Side-chain replacements in an antibody Fv directed at a phage gp6-like connector protein

The target is a phage gp6-like head-tail connector protein from Lactobacillus, possibly a single domain of it, with the sequence: MTLDELKTQLLQELNLDDTEENQSTLNALVEDSLSFVKDSVDSKADTEEMLQDGMFVRAVKTLATQMFYDRTLANGTSIGLRMMLSHLKGKVGSNGWLR

The starting binder is an antibody Fv with these heavy and light variable domains: VH: EVQLQQSGAELVKPGASVKLSCTASGFSITERGMHWVKQRPEQGLEWIGRIYANNGDIKYDPKFQGKATITADTSSNTAYLQLSSLTSEDTAVYYCARGLSSGYWGQGTTLTVSS VL: DIVLTQSQKFMSTSVGDRVSVTCKASQNVSSELAWYQQKPGQSPKALIYSASNRDSGVPDRFTGSGSGTDFTLTISNVQSEDLAEYFCQQNYSSQRTFGGGTKLEIK

Predicted structure:
């Protein structure tokens, strides 16, 4: 999956019209969420490599969705997100990303 | 320890083809993208493309479409770069790298195309 | 194509100085920019990933900064072993591109 495909899928999942304003907002949320999840899992890995993992993609979408509705994360990150991050960290191992 | 061992220097004539190899040890080439980079004096570094050997996904820079063919053999843990219709512009050092930003690069292979 | 421009091809400095190598992207690459060092006769070596994070073992006199289109590698307290060519490279697009390089000479 490419970053543009992820953004498009998230726009659809949030039921947002494809407007310039919605694209701009979504781009910022996706990039912030991507950075957060990547840094939590393997900050050295290429984004394109990480986007090949379905759980990584779901974690980014989950965080971006939560931030769309609550920019401050007033209730913290979700239990589901924390479970996904824990699983992804377990995959990384000493040899890096992917298996 | 992670290592990328590239094939030896090549001297070839214009119009020929060549296949360069990059053998990994200390990791499986299915774990990260395998990249190829061209370097000429005064031209800097040019990204040729990469392969994800786990699913066979390949991406090329448009400048190398039709010139370069990237393949991988997971049983030998080896990535390949084939260059066709060689010209003097193909004279360069060619590097392979594991996951470009993660910093494991081969020693380079010098290709000289000379009539 | 995302073009990365390093406007200075050559720079000259002295041991102990502070020098900045610039890289400008033709479009927004967020923080998906890396810096590499290539010493004479060697393969490239990763210095900085994600615009500002030092790779393992990189001295803290190397500092990456910037986001979007304008990026800087700053070398404080330059040492003689910093004689190298420095390249930026973007990971925002699946089509990776490199900057043209900046050769740093140490007097």

The site comprises target residues L3, E5, K7, E31, K38, D39, T47 to E49 and Q52 in helices, and T2, S43 to D46 and N95 to R99 in loops. Numbering is sequential along each chain, with no antibody scheme applied. Every structure and effect reported here comes from computation, not measurement. Each variant is made from the best design so far, called the parent.

1. Relative to the starting design, S to G at position 102 of the heavy chain makes the predicted interaction much stronger. The starting Fv cannot be placed reliably on the target, whereas this variant can. Heavy G102, in CDR-H3, makes no lasting contact, so the contacts do not explain the gain; glycine may let the loop adopt a more suitable shape. The variant becomes the parent.

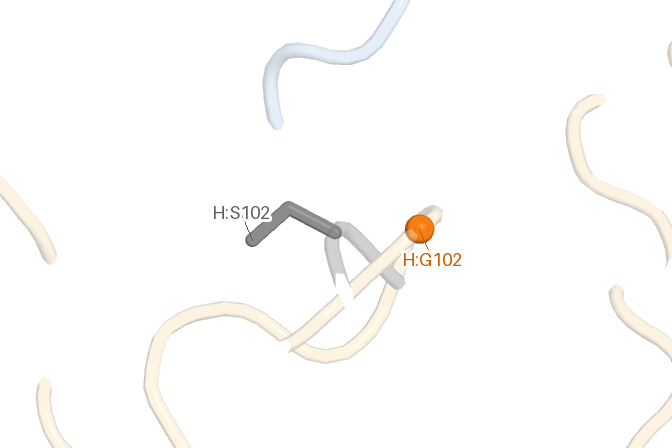
S to G at heavy position 102, with the old binder laid onto the new pose; close-ups show old side chains in gray, new ones in orange and target residues in blue, though none of the last is near enough to draw here. The close-ups each come from a single predicted structure, whose polar contacts are dashed; some don't hold up in repeat predictions, and the text doesn't count them.

2. The prediction for K to R at position 59 of the heavy chain is severely impaired binding. The lysine, in CDR-H2, has no persistent contact with the target, yet with arginine the complex has no dependable model. The charge is unchanged and the contacts offer no explanation. The parent is kept.

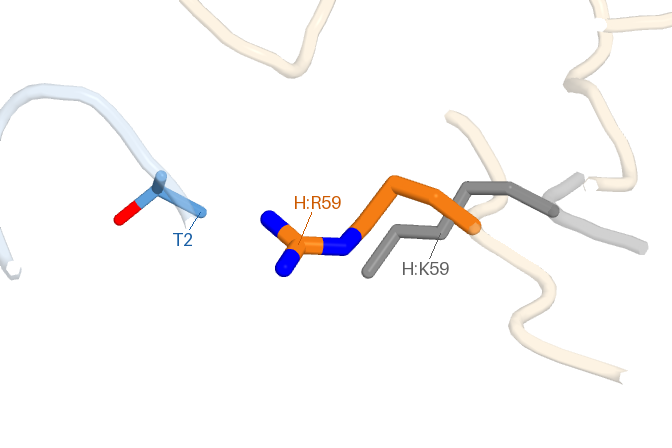
K to R at heavy position 59, with target T2.

3. Together, R to G at heavy position 32, Y to D at light position 49 and D to H at light position 55 count as a major setback for predicted binding. In the parent, heavy R32 forms a salt bridge with target D42 and lies against E49. Light Y49 rests on target S43 and K44, and light D55 pairs with the charge of K44. The replacements remove two complementary charges and an aromatic ring, and no reliable pose remains. None can be blamed individually, and all are dropped.

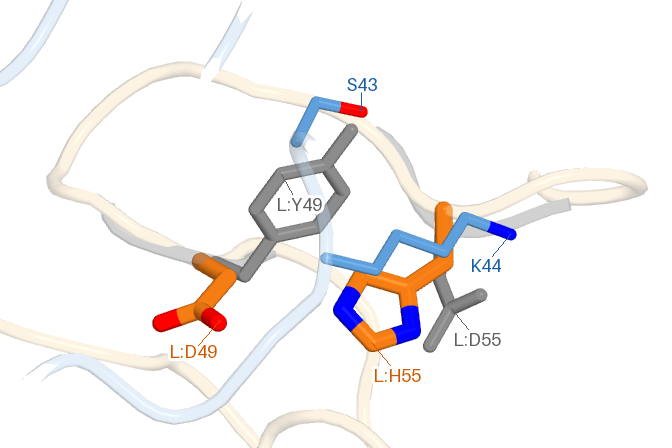
Y to D at light position 49 and D to H at light position 55, laid onto the parent's pose, with target S43 and K44.

4. If the binder acquires S to E at heavy position 101, S to N at light position 56 and N to K at light position 91, the complex is expected to be far less stable. In the parent, heavy S101 grazes target K44, A45 and D46, light S56 hydrogen-bonds to K44, and light N91 just reaches D46. The variant cannot be positioned with confidence. Two long, charged side chains may crowd this target loop, but the three effects cannot be separated. The parent stands.

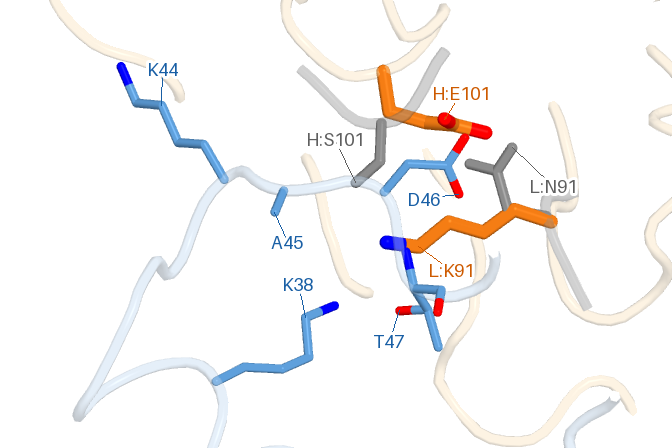
S to E at heavy position 101 and N to K at light position 91, laid onto the parent's pose, with target K38 and K44 to T47.

5. S to P at position 50 of the light chain emerges as a large gain for predicted binding. The serine, in CDR-L2, hydrogen-bonds to target K38, while the proline only brushes S43. The neighbouring framework residue, light Y49, leaves S43 and gains hydrogen bonds to target K38 and T47, plus one from its backbone to K44. Light D55 and S56 lose their bonds to K44. Proline restricts the backbone, so the benefit plausibly comes from seating the tyrosine better. This variant is the new parent.

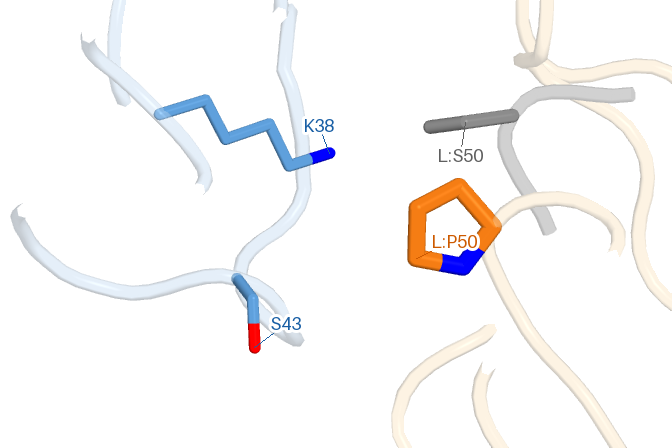
S to P at light position 50, with target K38 and S43.

6. Compared with the parent, Y to N at position 52 of the heavy chain greatly weakens the modelled interaction. This CDR-H2 tyrosine hydrogen-bonds to target E48 and lies against E48, E49, Q52 and L98. Asparagine retains only the L98 contact, and light S94 also loses its bond to E48. A short amide apparently cannot cover the surface that the ring spans. The tyrosine stays.

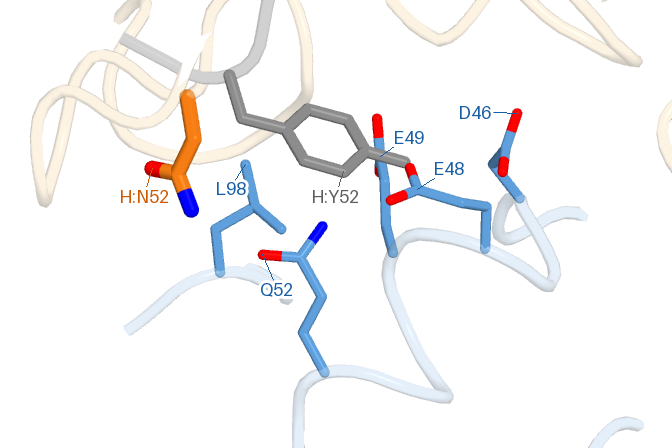
Y to N at heavy position 52, with target D46, E48, E49, Q52 and L98.

7. For N to S at position 91 of the light chain, computed binding is essentially unaltered. The asparagine, in CDR-L3, hydrogen-bonds to target D46, and the shorter serine makes no sustained contact. Other contacts shift in both directions, with light Y49 settling against D46 and light E32 no longer resting on T47. The lost bond appears dispensable or readily offset. The parent is retained.

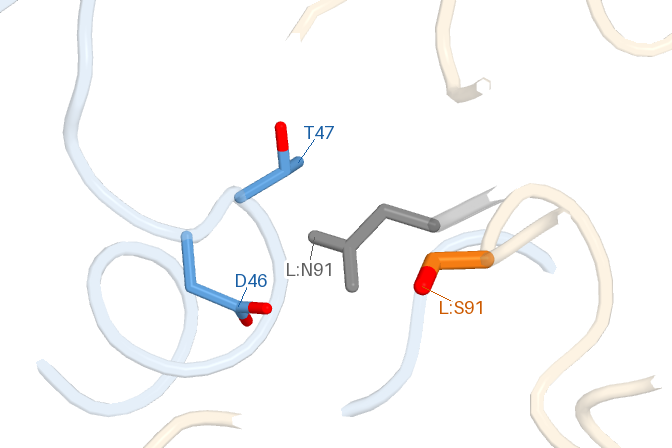
N to S at light position 91, with target D46 and T47.

8. Y to K at position 49 of the light chain ranks as a serious loss for predicted binding. The tyrosine bonds to target K38 and T47 and, through its backbone, to K44. With lysine there is no trustworthy pose. Losing the ring and hydroxyl, and placing a positive charge near two target lysines, could both contribute. The replacement is discarded.

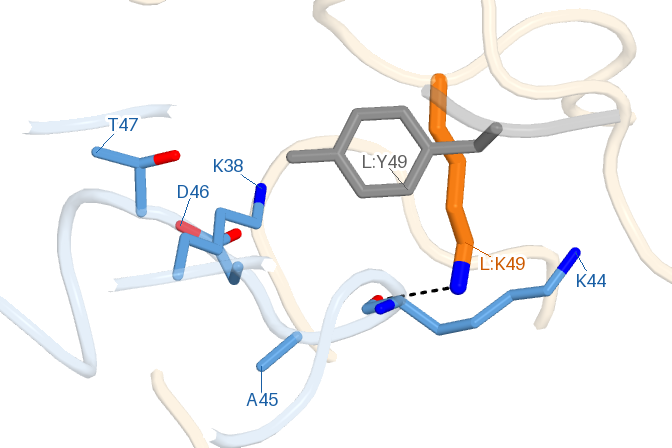
Y to K at light position 49, with target K38 and K44 to T47.

9. With Y to R at position 52 of the heavy chain, the complex is predicted to be less stable. Arginine forms salt bridges with target E48 and E49 and still lies against E48 and Q52, but lacks the tyrosine's packing with E49 and L98. The penalty is smaller than with asparagine, which suggests that length and complementary charge partly substitute for a broad ring. The parent is unchanged.

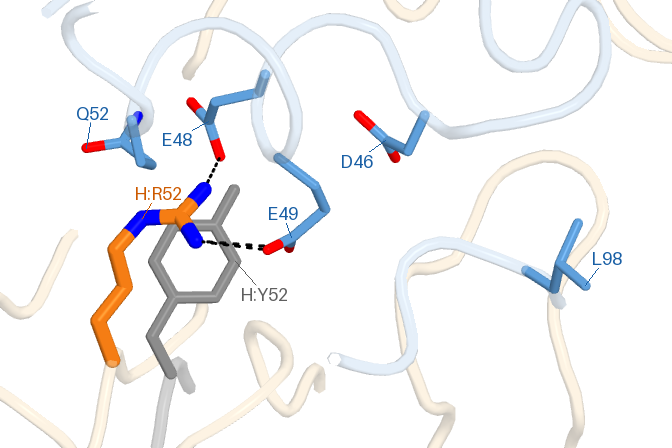
Y to R at heavy position 52, with target D46, E48, E49, Q52 and L98.

10. R to Y at position 96 of the light chain amounts to a loss for modelled binding. The arginine, in CDR-L3, forms salt bridges with both target D46 and E48. Tyrosine hydrogen-bonds to E48 and leans on it, but leaves D46, while heavy Y52 and light S94 each lose a contact with E48. This acidic pair seems better served by a positive charge that reaches both residues. The arginine is kept.

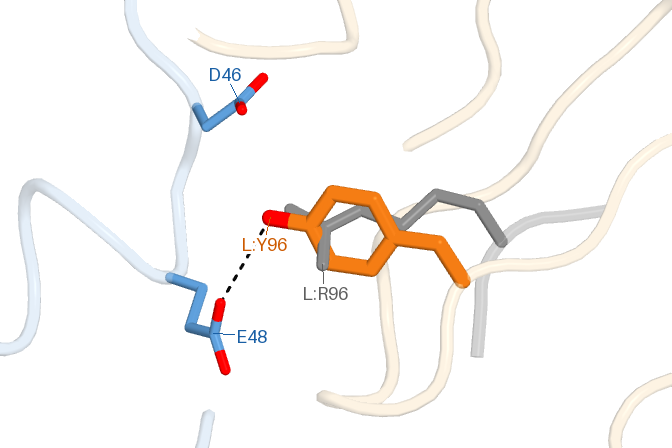
R to Y at light position 96, with target D46 and E48.

11. Against the parent, G to R at position 33 of the heavy chain makes the computed interaction much weaker. The glycine, in CDR-H1, hydrogen-bonds to target E49 through its backbone. Arginine instead forms a salt bridge with E49 and presses against E48 and E49, while heavy Y52 loses its hold on both. The new side chain probably displaces the tyrosine, at a cost the salt bridge does not repay. It is not carried forward.

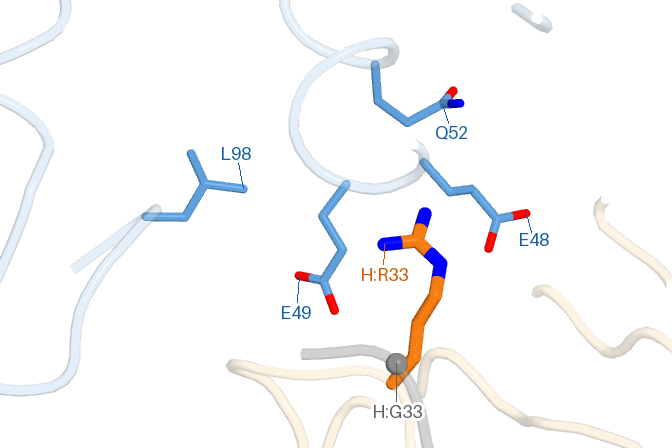
G to R at heavy position 33, with target E48, E49, Q52 and L98.

12. The combination of G to Y at heavy position 33, E to Y at light position 32 and Y to F at light position 49 is predicted to impair binding sharply. Heavy Y33 keeps the backbone bond to target E49, bonds to Q52 and covers E48, E49 and Q52, but heavy Y52 again loses E48 and E49. Light E32, in CDR-L1, has a salt bridge with target K38 and bonds to T47, whereas Y32 merely rests on L34. Light F49, lacking a hydroxyl, lies against K44 without the tyrosine's hydrogen bonds. Each change is a plausible cause, and none is isolated or kept.

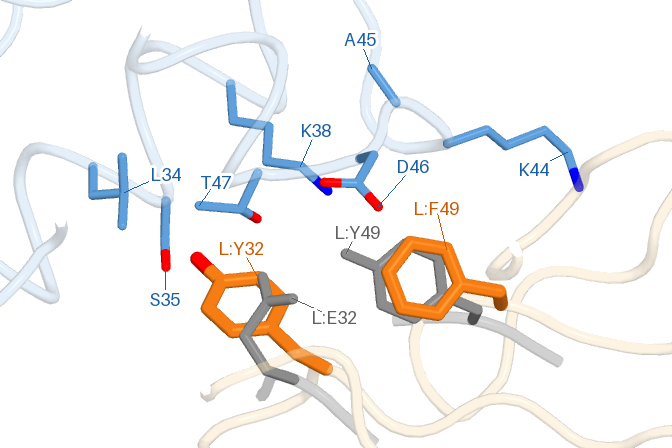
Y to F at light position 49 and E to Y at light position 32, with target L34, S35, K38 and K44 to T47.

13. S to A at position 30 of the light chain can be called neutral for predicted binding. Both side chains, in CDR-L1, sit against target E31, so the serine hydroxyl appears to add little. The parent remains.

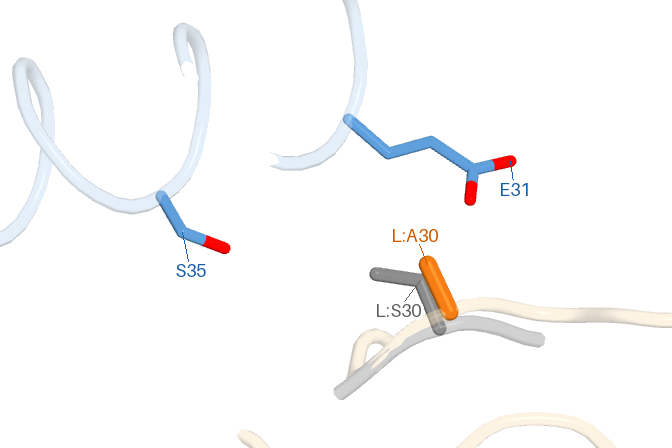
S to A at light position 30, with target E31 and S35.

14. Should the binder take Y to R at position 49 of the light chain, the complex is expected to be much less stable. Arginine hydrogen-bonds to the backbone of target K44 but reproduces neither of the tyrosine's bonds to K38 and T47. Light E32 also stops resting on T47. As with lysine, a flexible cation seems a poor substitute for a hydroxyl-bearing ring beside target lysines. The tyrosine is retained.

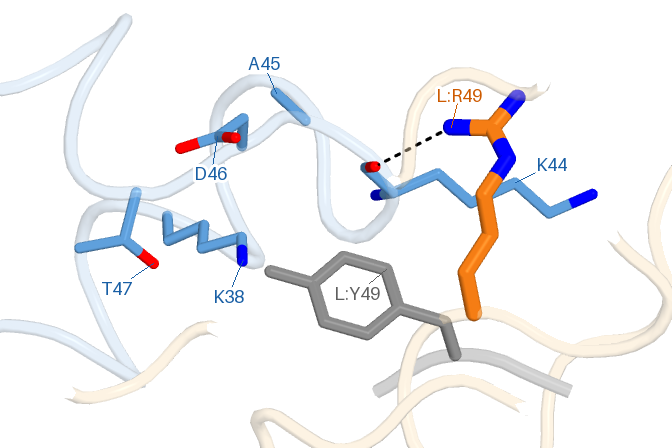
Y to R at light position 49, with target K38 and K44 to T47.

15. Y to G at position 92 of the light chain comes out as a large loss for computed binding. This CDR-L3 tyrosine lies against target L3 and hydrogen-bonds to K7 and E31. Glycine holds none of these, and light N28 also loses its bond to E31. The tyrosine probably anchors this end of the site by combining nonpolar and polar contacts. The parent stands.

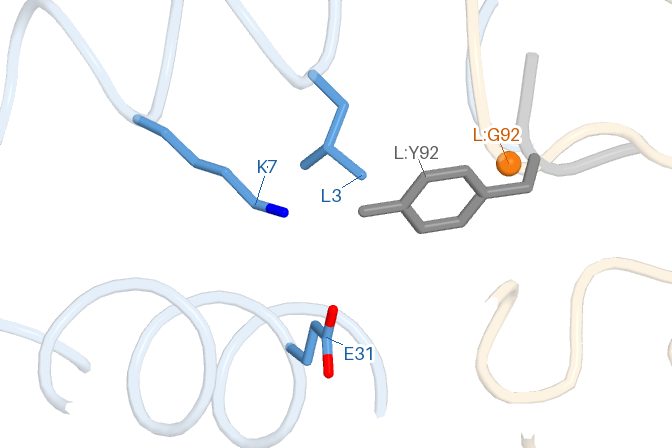
Y to G at light position 92, with target L3, K7 and E31.

16. Relative to the parent, K to R at heavy position 59, L to M at heavy position 100 and N to Y at light position 53 jointly strengthen the predicted interaction. Heavy K59 only skims target E48, whereas R59 forms a salt bridge with E5. Heavy M100 lightly touches target D46, where the leucine has no regular contact. Light N53 bonds to target S43 and, through its backbone, to K44, on which it also rests; Y53 covers both and hydrogen-bonds to D39. Heavy S101 and light Y49 close against D46, and a backbone bond to K44 passes from light Y49 to R54. No replacement can take sole credit, particularly as heavy R59 alone is strongly unfavourable in an earlier parent (variant 2). All three are carried forward.

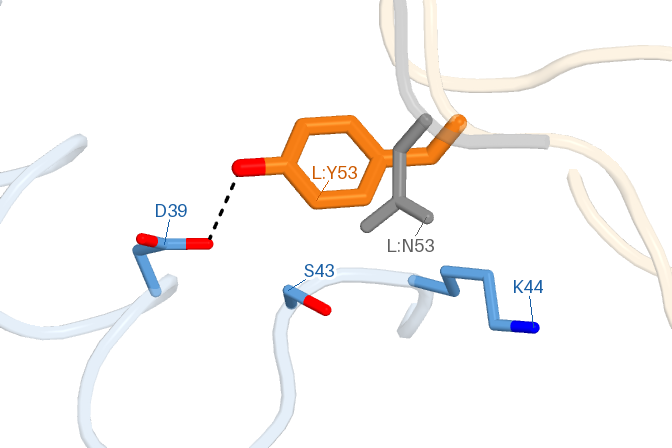
N to Y at light position 53, with target D39, S43 and K44.

Variant 16 is the best design overall, with a confidently modelled interface and far better predicted binding than the start. It carries heavy R59, M100 and G102 and light P50 and Y53, and its sequence is: VH: EVQLQQSGAELVKPGASVKLSCTASGFSITERGMHWVKQRPEQGLEWIGRIYANNGDIRYDPKFQGKATITADTSSNTAYLQLSSLTSEDTAVYYCARGMSGGYWGQGTTLTVSS VL: DIVLTQSQKFMSTSVGDRVSVTCKASQNVSSELAWYQQKPGQSPKALIYPASYRDSGVPDRFTGSGSGTDFTLTISNVQSEDLAEYFCQQNYSSQRTFGGGTKLEIK

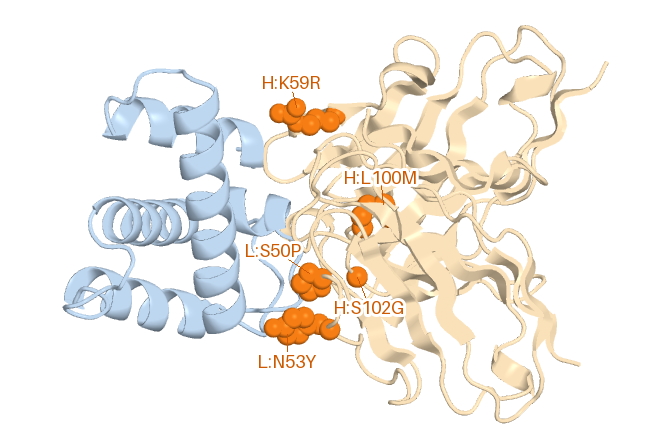
The final complex, with the target in pale blue, the binder in pale orange and the side chains that differ from the start as orange spheres.

The predictions favor an interface built on three tyrosines: heavy Y52 across target E48, E49, Q52 and L98, light Y49 at K38 and K44 to T47, and light Y92 at L3, K7 and E31. They also favor a positive charge at light position 96 for target D46 and E48, and glycine at heavy position 102 and proline at light position 50, both probably acting through loop shape. Light E32 pairs with target K38 and heavy R50 with E48, though neither is tested alone, and heavy R59, heavy M100 and light Y53 are supported only as a set. Light positions 30 and 91 tolerate alanine and serine, respectively. The predictions argue against bulk at heavy position 33, a positive charge at light position 49, and giving up a well-seated tyrosine, even in exchange for new salt bridges.